# Mutations in a minibinder against a Paragonimus CUB domain-containing protein

The starting design was a 72-residue minibinder that laid its first and third helices against a CUB domain-containing protein from Paragonimus.

Target sequence, possibly one domain of the protein: MHFSPVVKAQAECNNGVIASTSPITYPSIGNYPPNAFCNWRMEVAAGLRVKTTFSSVSIEPSTTPYNDFLLVFDGPTCTSAILAKITGSASPVVTSSDNNTSLMFISNGATQLTGFTASFASSKL

Starting binder: DLEEVRKLFDDFIKALDGPDSPEKKEKLLKLAIKIRDLAKKYRDKVISEGKDASNYENAIDIFDEGIEELQN

The two are predicted to dock like this:
């Protein structure tokens, strides 16, 4: 069972199922916290795909053994295939194979940066 | 702490990249259970210390869902 959909200061880290294409900006202000373990799930209409784009990405680069990163899953759960692993300032464009995608953000106890903005759109392809 | 959970999660992510098979599903299930159980241990520890457990609760919720899916 997933965490409650209620949005709180810590809940912006786990927003539950988001049934709209509204952008996610995490964190909403300042730097992401240490030891984050966050998940967001996006769904569009059946028969369409989720196209995800990123802006303002600032995540501790993986040039050291630090494990700050953002994952994009091809589906609603962590058992789905991984479409992208994002560190640094990388801003890929990814498209899901069906009408669900999910994001997972993980940070360690060290360097915290400004995070990311993810934008979602429906795609026929 | 969460570092140990994150290390197990790296193993889980690597296992996701393998070819679909009953062996992959079993490996994912074992790892998901380890991750979930470890997160519960640390959740209980930080609660007993009067500290915020929300990151561990998030991990527990995510992997409880994954475990249920892998068992079906």
């Amino acid at each position: 069972m997933h965490f409650s959909p209620v949005v709180k200061a810590q809940a912006e880290c786990n927003n539950g199922v988001i049934a709209s294409t509204s952008p996610i900006t995490y964190p909403s202000i300042g730097n992401y916290p240490p030891n984050a373990f966050c998940n967001w799930r996006m769904e569009v209409a059946a028969g369409l795909r989720v196209k995800t784009t990123f802006s303002s990405v600032s995540i501790e680069p993986s040039t050291t053994p630090y494990n700050d990163f953002l994952l994009v899953f091809d589906g609603p759960t962590c058992t789905s295939a991984i479409l992208a692993k994002i560190t640094g300032s990388a801003s890929p464009v990814v498209t899901s194979s069906d009408n669900n995608t999910s994001l997972m953000f993980i940070s360690n106890g060290a360097t915290q940066l400004t995070g990311f903005t993810a934008s979602f759109a429906s795609s026929k392809l | 702490d969460l570092e140990e959970v994150r290390k197990l999660f790296d193993d889980f992510i690597k296992a996701l990249d393998g070819p679909d098979s009953p062996e992959k599903k079993e490996k994912l299930l074992k790892l998901a259970i380890k991750i979930r159980d470890l997160a519960k241990k640390y959740r209980d520890k930080v609660i007993s210390e009067g500290k915020d457990a929300s990151n561990y609760e998030n991990a527990i919720d995510i992997f409880d869902e994954g475990i249920e899916e892998l068992q079906n």

On helix 1, the binder's Phe9 and Ile13 covered a hydrophobic patch formed by target Phe69, Leu71, Ile82, Met104 and Ile106. On helix 3, its Ala59, Ile62 and Phe63 gathered around target Phe37, while its Glu69 and Leu70 met the target loop carrying Thr77 and Thr79. All structures and effects described here come from a predictive model, not from measurement, and real binding may differ.

Each step mutated the current lead, the best design up to that point, and only improvements were carried forward.

## Step 1: D52S and D61S

Binder Asp52, in a loop, grazed target Gln10, while Asp61 on helix 3 had no steady partner. With both changed to serine, the binder was predicted to bind about equally well. Ser52 formed a hydrogen bond to target Gln10, but such a peripheral bond probably offered little over bonding to water.

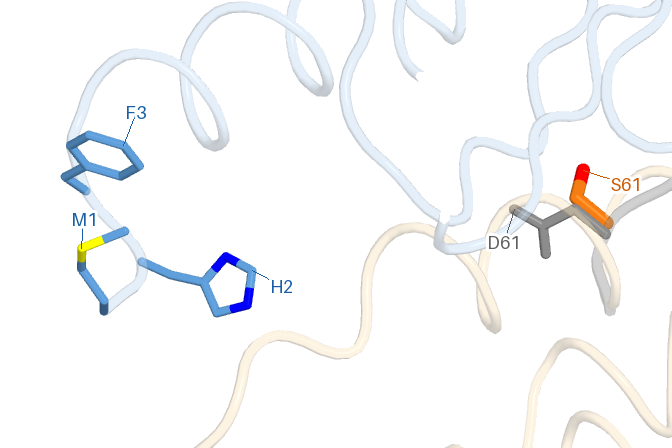
D61S is shown with the old side chain in gray, the new one in orange, and target Met1, His2 and Phe3 in blue. Each close-up shows one of several predicted models, with close polar atoms joined by dashes; the discussion ignores those that don't recur across predictions.

## Step 2: L2G and F12I

On helix 1, Leu2 rested against target Asn35 and Phe12 against target Cys78. The computed outcome of mutating both was a large loss of engagement. Gly2 scarcely reached its partner, and Ile12 had no steady contact. Smaller side chains probably left gaps, and glycine may have loosened the helix, though the two mutations' effects could not be separated.

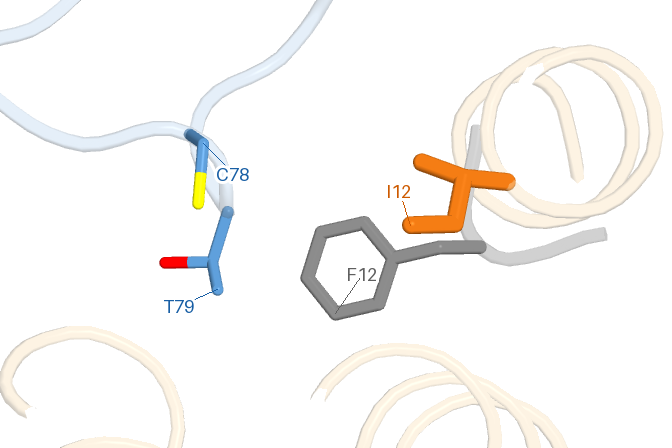
F12I is shown beside target Cys78 and Thr79.

## Step 3: D17E

Asp17, in the loop after helix 1, had no lasting contact with the target. Relative to the current lead, D17E gave an equivalent binder in the prediction. The longer glutamate reached target Lys85 to form a salt bridge, whose benefit was perhaps offset by the cost of desolvating and ordering flexible charged groups.

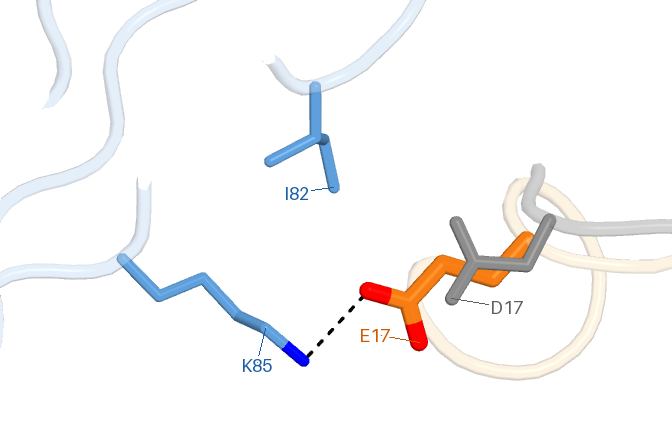
D17E is shown with target Ile82 and Lys85.

## Step 4: F9R and N58F

Binder Phe9 lay on target Phe69, Leu71, Met104 and Ile106, and binder Asn58 hydrogen-bonded to target Asn14 and the Phe37 backbone. With both mutations made, the design was expected to bind far worse. It could not be placed reliably on the target, so its new contacts were unknown. Putting a charge on a hydrophobic patch and removing a hydrogen-bonding amide were both plausible causes.

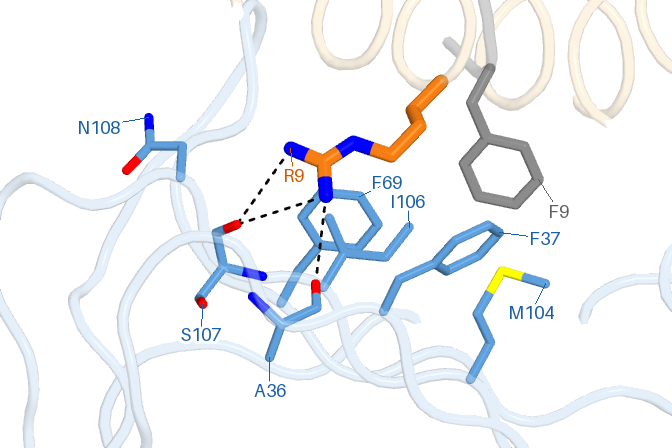
F9R is shown among target residues including Phe37, Phe69, Met104 and Ile106.

## Step 5: I13L and F63M

Ile13 on helix 1 touched target Phe69, Leu71 and Ile82, and Phe63 on helix 3 touched target Phe37 and Cys78. The predicted outcome was improved engagement, and both mutations entered the current lead.

Leu13 kept target Phe69 and Leu71, while Met63 only brushed target Cys78. The contacts did not readily explain the gain. The reshaped hydrophobic side chains may have let the helices settle differently, since binder Phe9 shifted from target Phe69 and Leu71 toward Cys78, and binder Lys7 met target Tyr66.

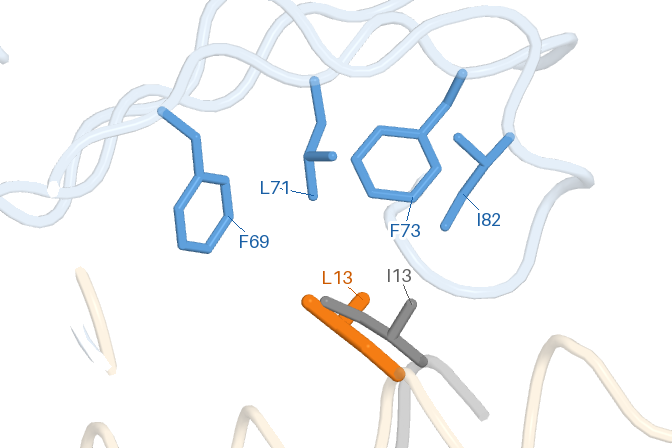
I13L is shown with target Phe69, Leu71, Phe73 and Ile82.

## Step 6: K7R and N58Y

Binder Lys7 lay against target Tyr66, and binder Asn58 now bonded to the backbone of target Cys13 and Phe37. Compared with the current lead, the double mutant was modelled as a poorer binder. Arg7 kept the same partner, whereas Tyr58 leaned on target Cys13 and bonded to the Gln10 backbone. Losing the compact amide's backbone bonds seemed the likelier cause, although it was not tested alone.

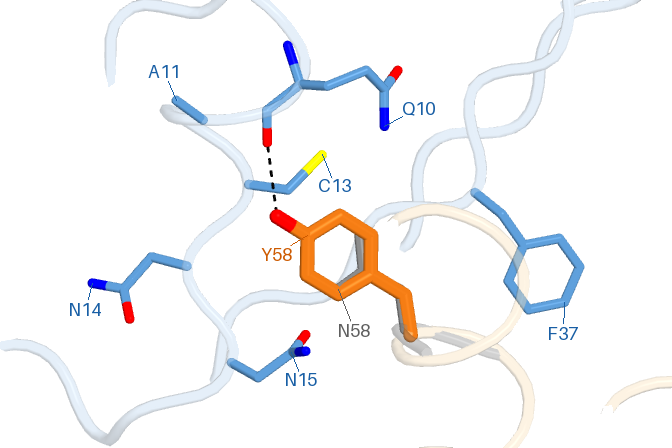
N58Y is shown with target residues including Gln10, Cys13, Asn14 and Phe37.

## Step 7: V5N and S54A

Val5 on helix 1 lightly touched target Phe37, as Ser54 on helix 3 did target Gln10. When both were replaced, predicted binding weakened. Neither new residue held a steady contact, and binder Arg6 lost its hydrogen bond to target Asn35. A polar group beside the hydrophobic patch may have unsettled helix 1, though S54A could also have contributed.

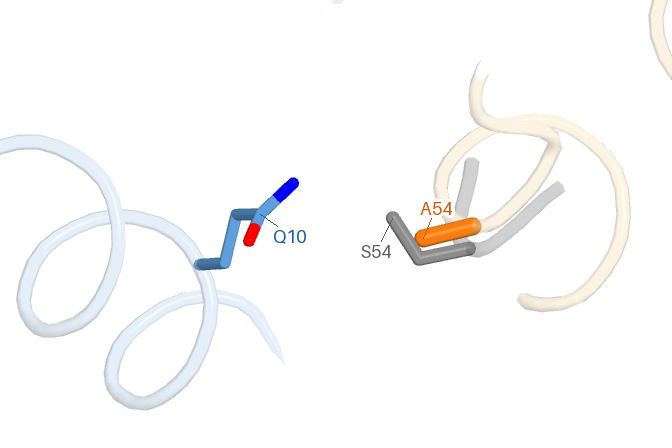
S54A is shown near target Gln10.

## Step 8: N55Y

Asn55 on helix 3 hydrogen-bonded to the backbone of target Asn35. The computed effect of N55Y on engagement was an improvement, and the mutation was carried forward. Tyr55 spread over target Asn35, Ala36 and Phe37, while binder Arg6 moved its hydrogen bond from target Asn35 to the Asn67 backbone. Covering this loop and the adjoining strand with a broad ring was apparently worth more than the old polar contact.

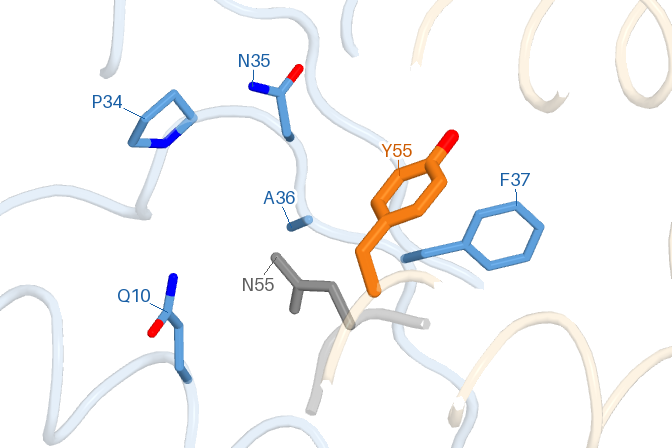
N55Y is shown with target Gln10, Pro34, Asn35, Ala36 and Phe37.

## Step 9: L16H and E69Y

Leu16 on helix 1 sat against target Thr79 and Ile82, and Glu69 on helix 3 now only skimmed target Thr77 and Thr79. Relative to the current lead, the pair made a better predicted binder, and both were kept.

His16 still touched target Ile82 and added hydrogen bonds to the backbone of Cys78 and Ser80. Binder Tyr69 lay on target Pro76 and Thr77. The loop's exposed backbone plausibly suited a polar ring, and its proline an aromatic face, but neither mutation could be credited alone.

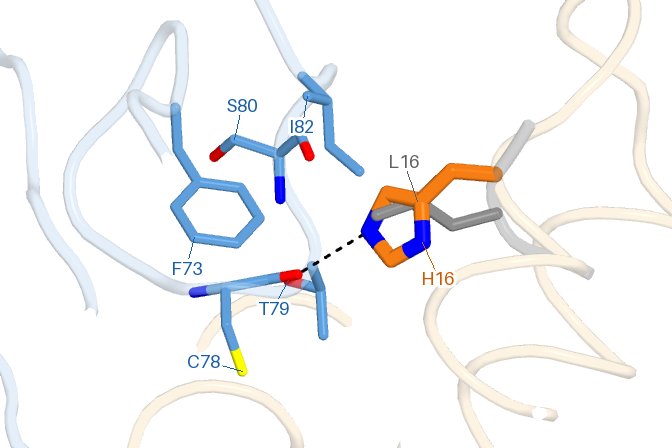
L16H is shown with target Phe73, Cys78, Thr79, Ser80 and Ile82.

## Step 10: G66H

Gly66 on helix 3 made only glancing contact with target Thr77 and Thr79. With histidine there, the design was expected to bind far worse. His66 bonded to target Asn39 and the Cys78 backbone, but binder His16 lost its bond to target Ser80, and binder Ile62 left target Met104. The added bulk probably disturbed a close fit between helix and loop.

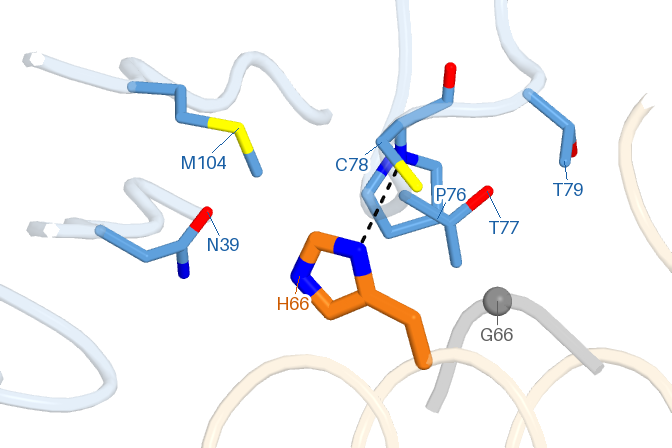
G66H is shown with target Asn39, Met104 and the loop from Pro76 to Thr79.

## Step 11: E65S

Glu65 on helix 3, originally paired with target Arg41, by now merely grazed target Thr77. The modelled outcome of E65S was essentially no change in engagement. Serine kept the same faint contact, suggesting that the negative charge contributed little.

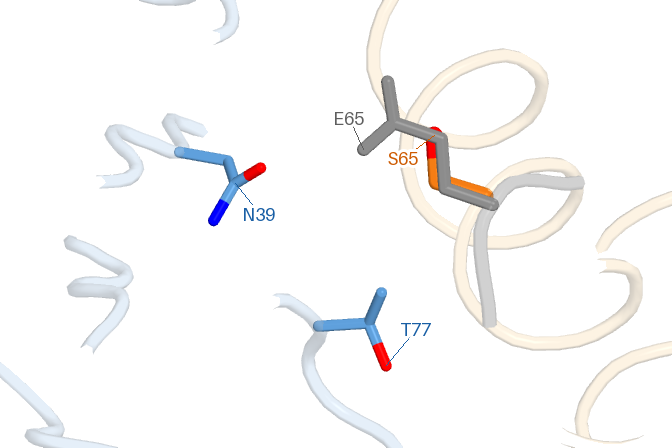
E65S is shown beside target Asn39 and Thr77.

## Step 12: S54N and G66E

Binder Ser54 had no steady partner, and binder Gly66 lay just within reach of target Thr77 and Thr79. Against the current lead, these mutations gave a far poorer predicted binder. Asn54 brushed target Gln10, while Glu66 hydrogen-bonded along the target loop from Thr77 to Thr79, and binder Met63 lost target Cys78. Taken with G66H, this suggested that new hydrogen bonds could not repay crowding at binder position 66.

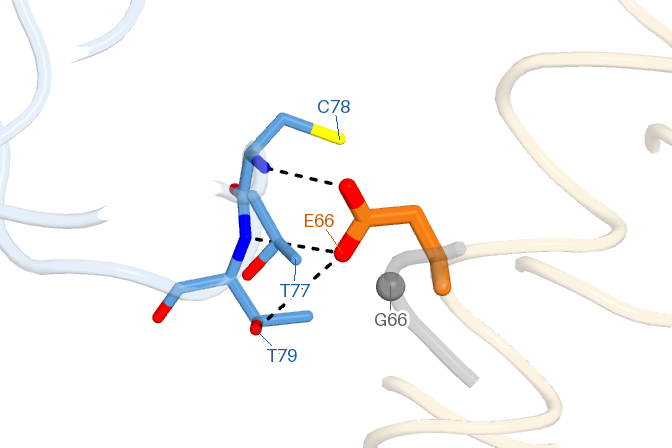
G66E is shown with target Thr77, Cys78 and Thr79.

## Step 13: E65Q

Binder Glu65 remained in marginal contact with target Thr77. With its acid changed to an amide, the design was predicted to bind about as well. Gln65 skimmed target Asn39 and Thr77, and binder Asp61 gained a hydrogen bond to target Asn14. As with serine, the charge appeared dispensable.

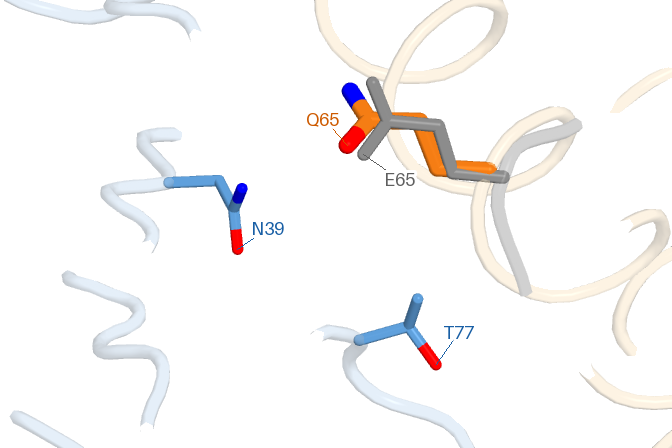
E65Q is shown near target Asn39 and Thr77.

## Step 14: L13M and Y55N

Binder Leu13 rested on target Phe69 and Leu71, and binder Tyr55 on target Asn35 and Phe37. The computed result of the pair was a loss of engagement. Met13 reached further, adding target Tyr66, Ile82 and Lys85, while Asn55 regained its backbone bond to target Asn35 but lacked contact with Phe37. Reversing the favorable N55Y probably cost more than any benefit from methionine.

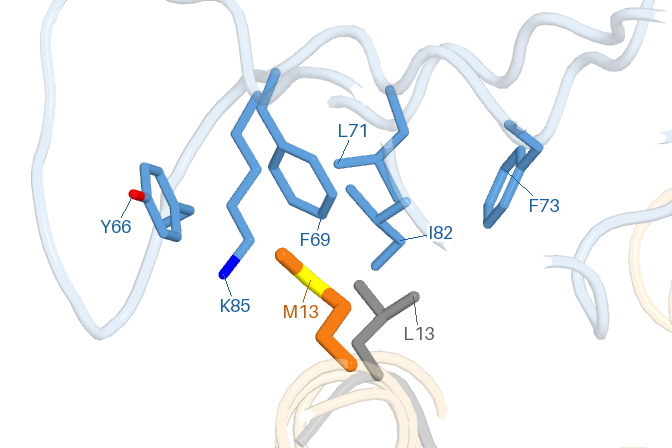
L13M is shown with target Tyr66, Phe69, Leu71, Phe73, Ile82 and Lys85.

## Step 15: L70F

Leu70, near the end of helix 3, leaned on target Thr79. Relative to the current lead, L70F made a poorer binder in the model. Phe70 kept the same partner, and binder Asp17 gained a salt bridge to target Lys85, so the contacts did not explain the loss. The larger ring may have fitted less comfortably.

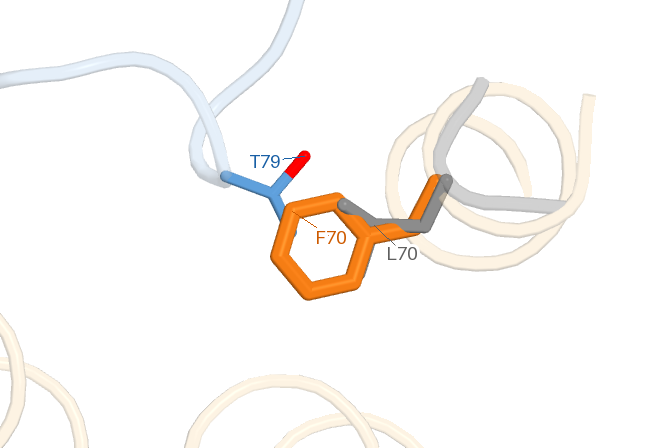
L70F is shown beside target Thr79.

## Step 16: F9I

Phe9 on helix 1 now covered target Phe37, Met104 and Ile106. With isoleucine in its place, the binder was expected to bind about equally well. Ile9 retained target Phe37 and Ile106 but not Met104, implying that this site needed hydrophobic bulk more than an aromatic ring.

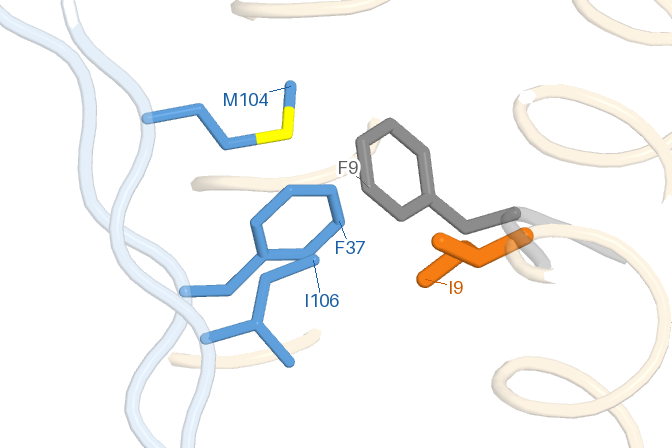
F9I is shown with target Phe37, Met104 and Ile106.

## Step 17: F9M and M63L

Binder Phe9 occupied the same patch, and binder Met63 touched target Cys78. The predicted outcome of mutating both was no appreciable change. Met9 held only target Phe37, and Leu63 barely reached target Cys78. Both positions seemed to tolerate other nonpolar shapes, even with lighter packing.

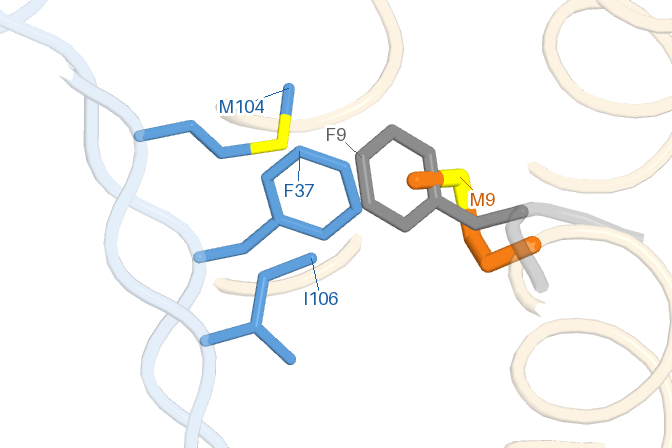
F9M is shown against target Phe37, Met104 and Ile106.

## Step 18: F9Y and I62V

Binder Phe9 and Ile62 shared target Phe37 and Met104, with Ile62 also meeting target Asn39 and Cys78. Compared with the current lead, the double mutant was a poorer predicted binder. Neither Tyr9 nor Val62 touched target Met104, but that loss had been tolerated in the previous two steps. A partly buried hydroxyl or looser packing around the smaller valine may have been responsible.

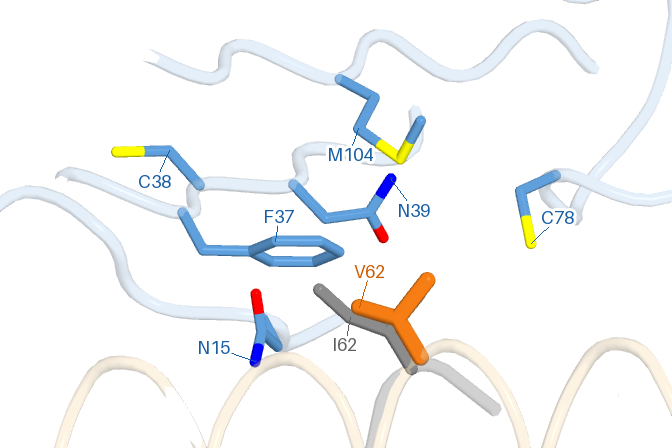
I62V is shown with target residues including Phe37, Asn39, Cys78 and Met104.

## Step 19: Y55D and E65R

On helix 3, Tyr55 covered target Asn35 and Phe37, and Glu65 grazed target Thr77. With both mutations made, the design was predicted to bind far worse. Asp55 gave up the ring's packing for a hydrogen bond to target Gln10, Arg65 made only faint contacts, and binder His16 lost its bond to target Ser80. Removing the tyrosine was the likelier cause, although the charge reversal at position 65 may have added to it.

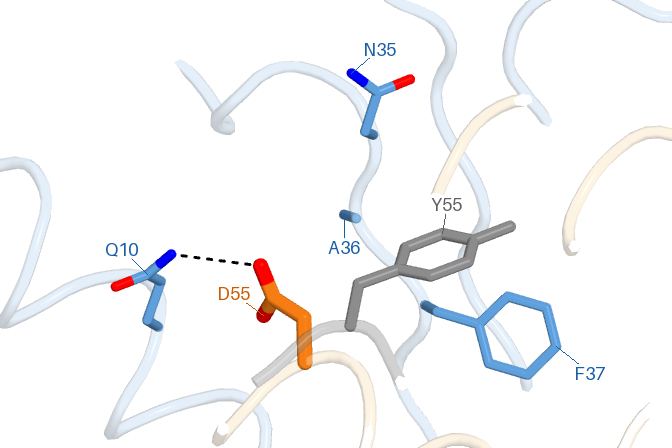
Y55D is shown with target Gln10, Asn35, Ala36 and Phe37.

## The design with I13L, L16H, N55Y, F63M and E69Y

The best design was the one reached in step 9. It was predicted to bind far better than the starting design, and its interface was modelled with confidence.

Final binder: DLEEVRKLFDDFLKAHDGPDSPEKKEKLLKLAIKIRDLAKKYRDKVISEGKDASYYENAIDIMDEGIEYLQN

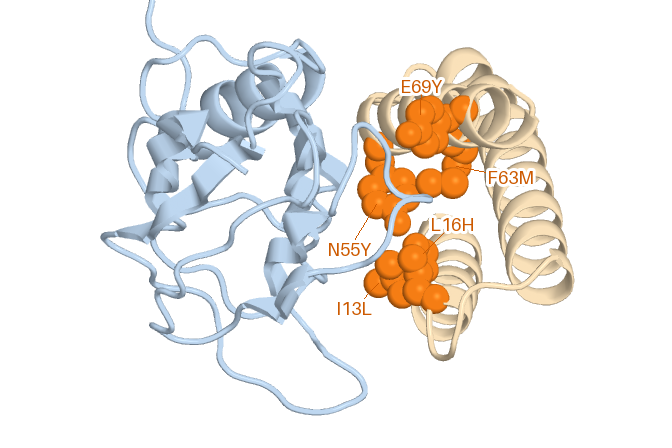
The final complex is shown with the target in pale blue, the binder in pale orange, and the side chains that differ from the start as orange spheres.

## What the predictions favor against this target

The predictions favored a nonpolar center, with binder positions 9, 59 and 62 around target Phe37, Leu13 on target Phe69 and Leu71, and Phe12 and Met63 on target Cys78. Binder position 9 accepted phenylalanine, isoleucine or, alongside M63L, methionine.

Around that center, they favored tyrosine at binder position 55, the only gain traced to a single mutation, and asparagine at 58 to bond with the target backbone. The target loop from Pro76 to Ser80 was best served by binder His16 and Tyr69 together, with leucine at 70 and glycine at 66 allowing a close approach.

The clearest things to avoid in the binder were bulky side chains at 66, phenylalanine at 70 and loss of the ring at 55. Paired mutations also cautioned, less directly, against charge or a hydroxyl at 9, aromatics at 58, a polar residue at 5, and smaller residues at 2, 12 and 62. Added hydrogen bonds and salt bridges at the rim did little by themselves for predicted binding.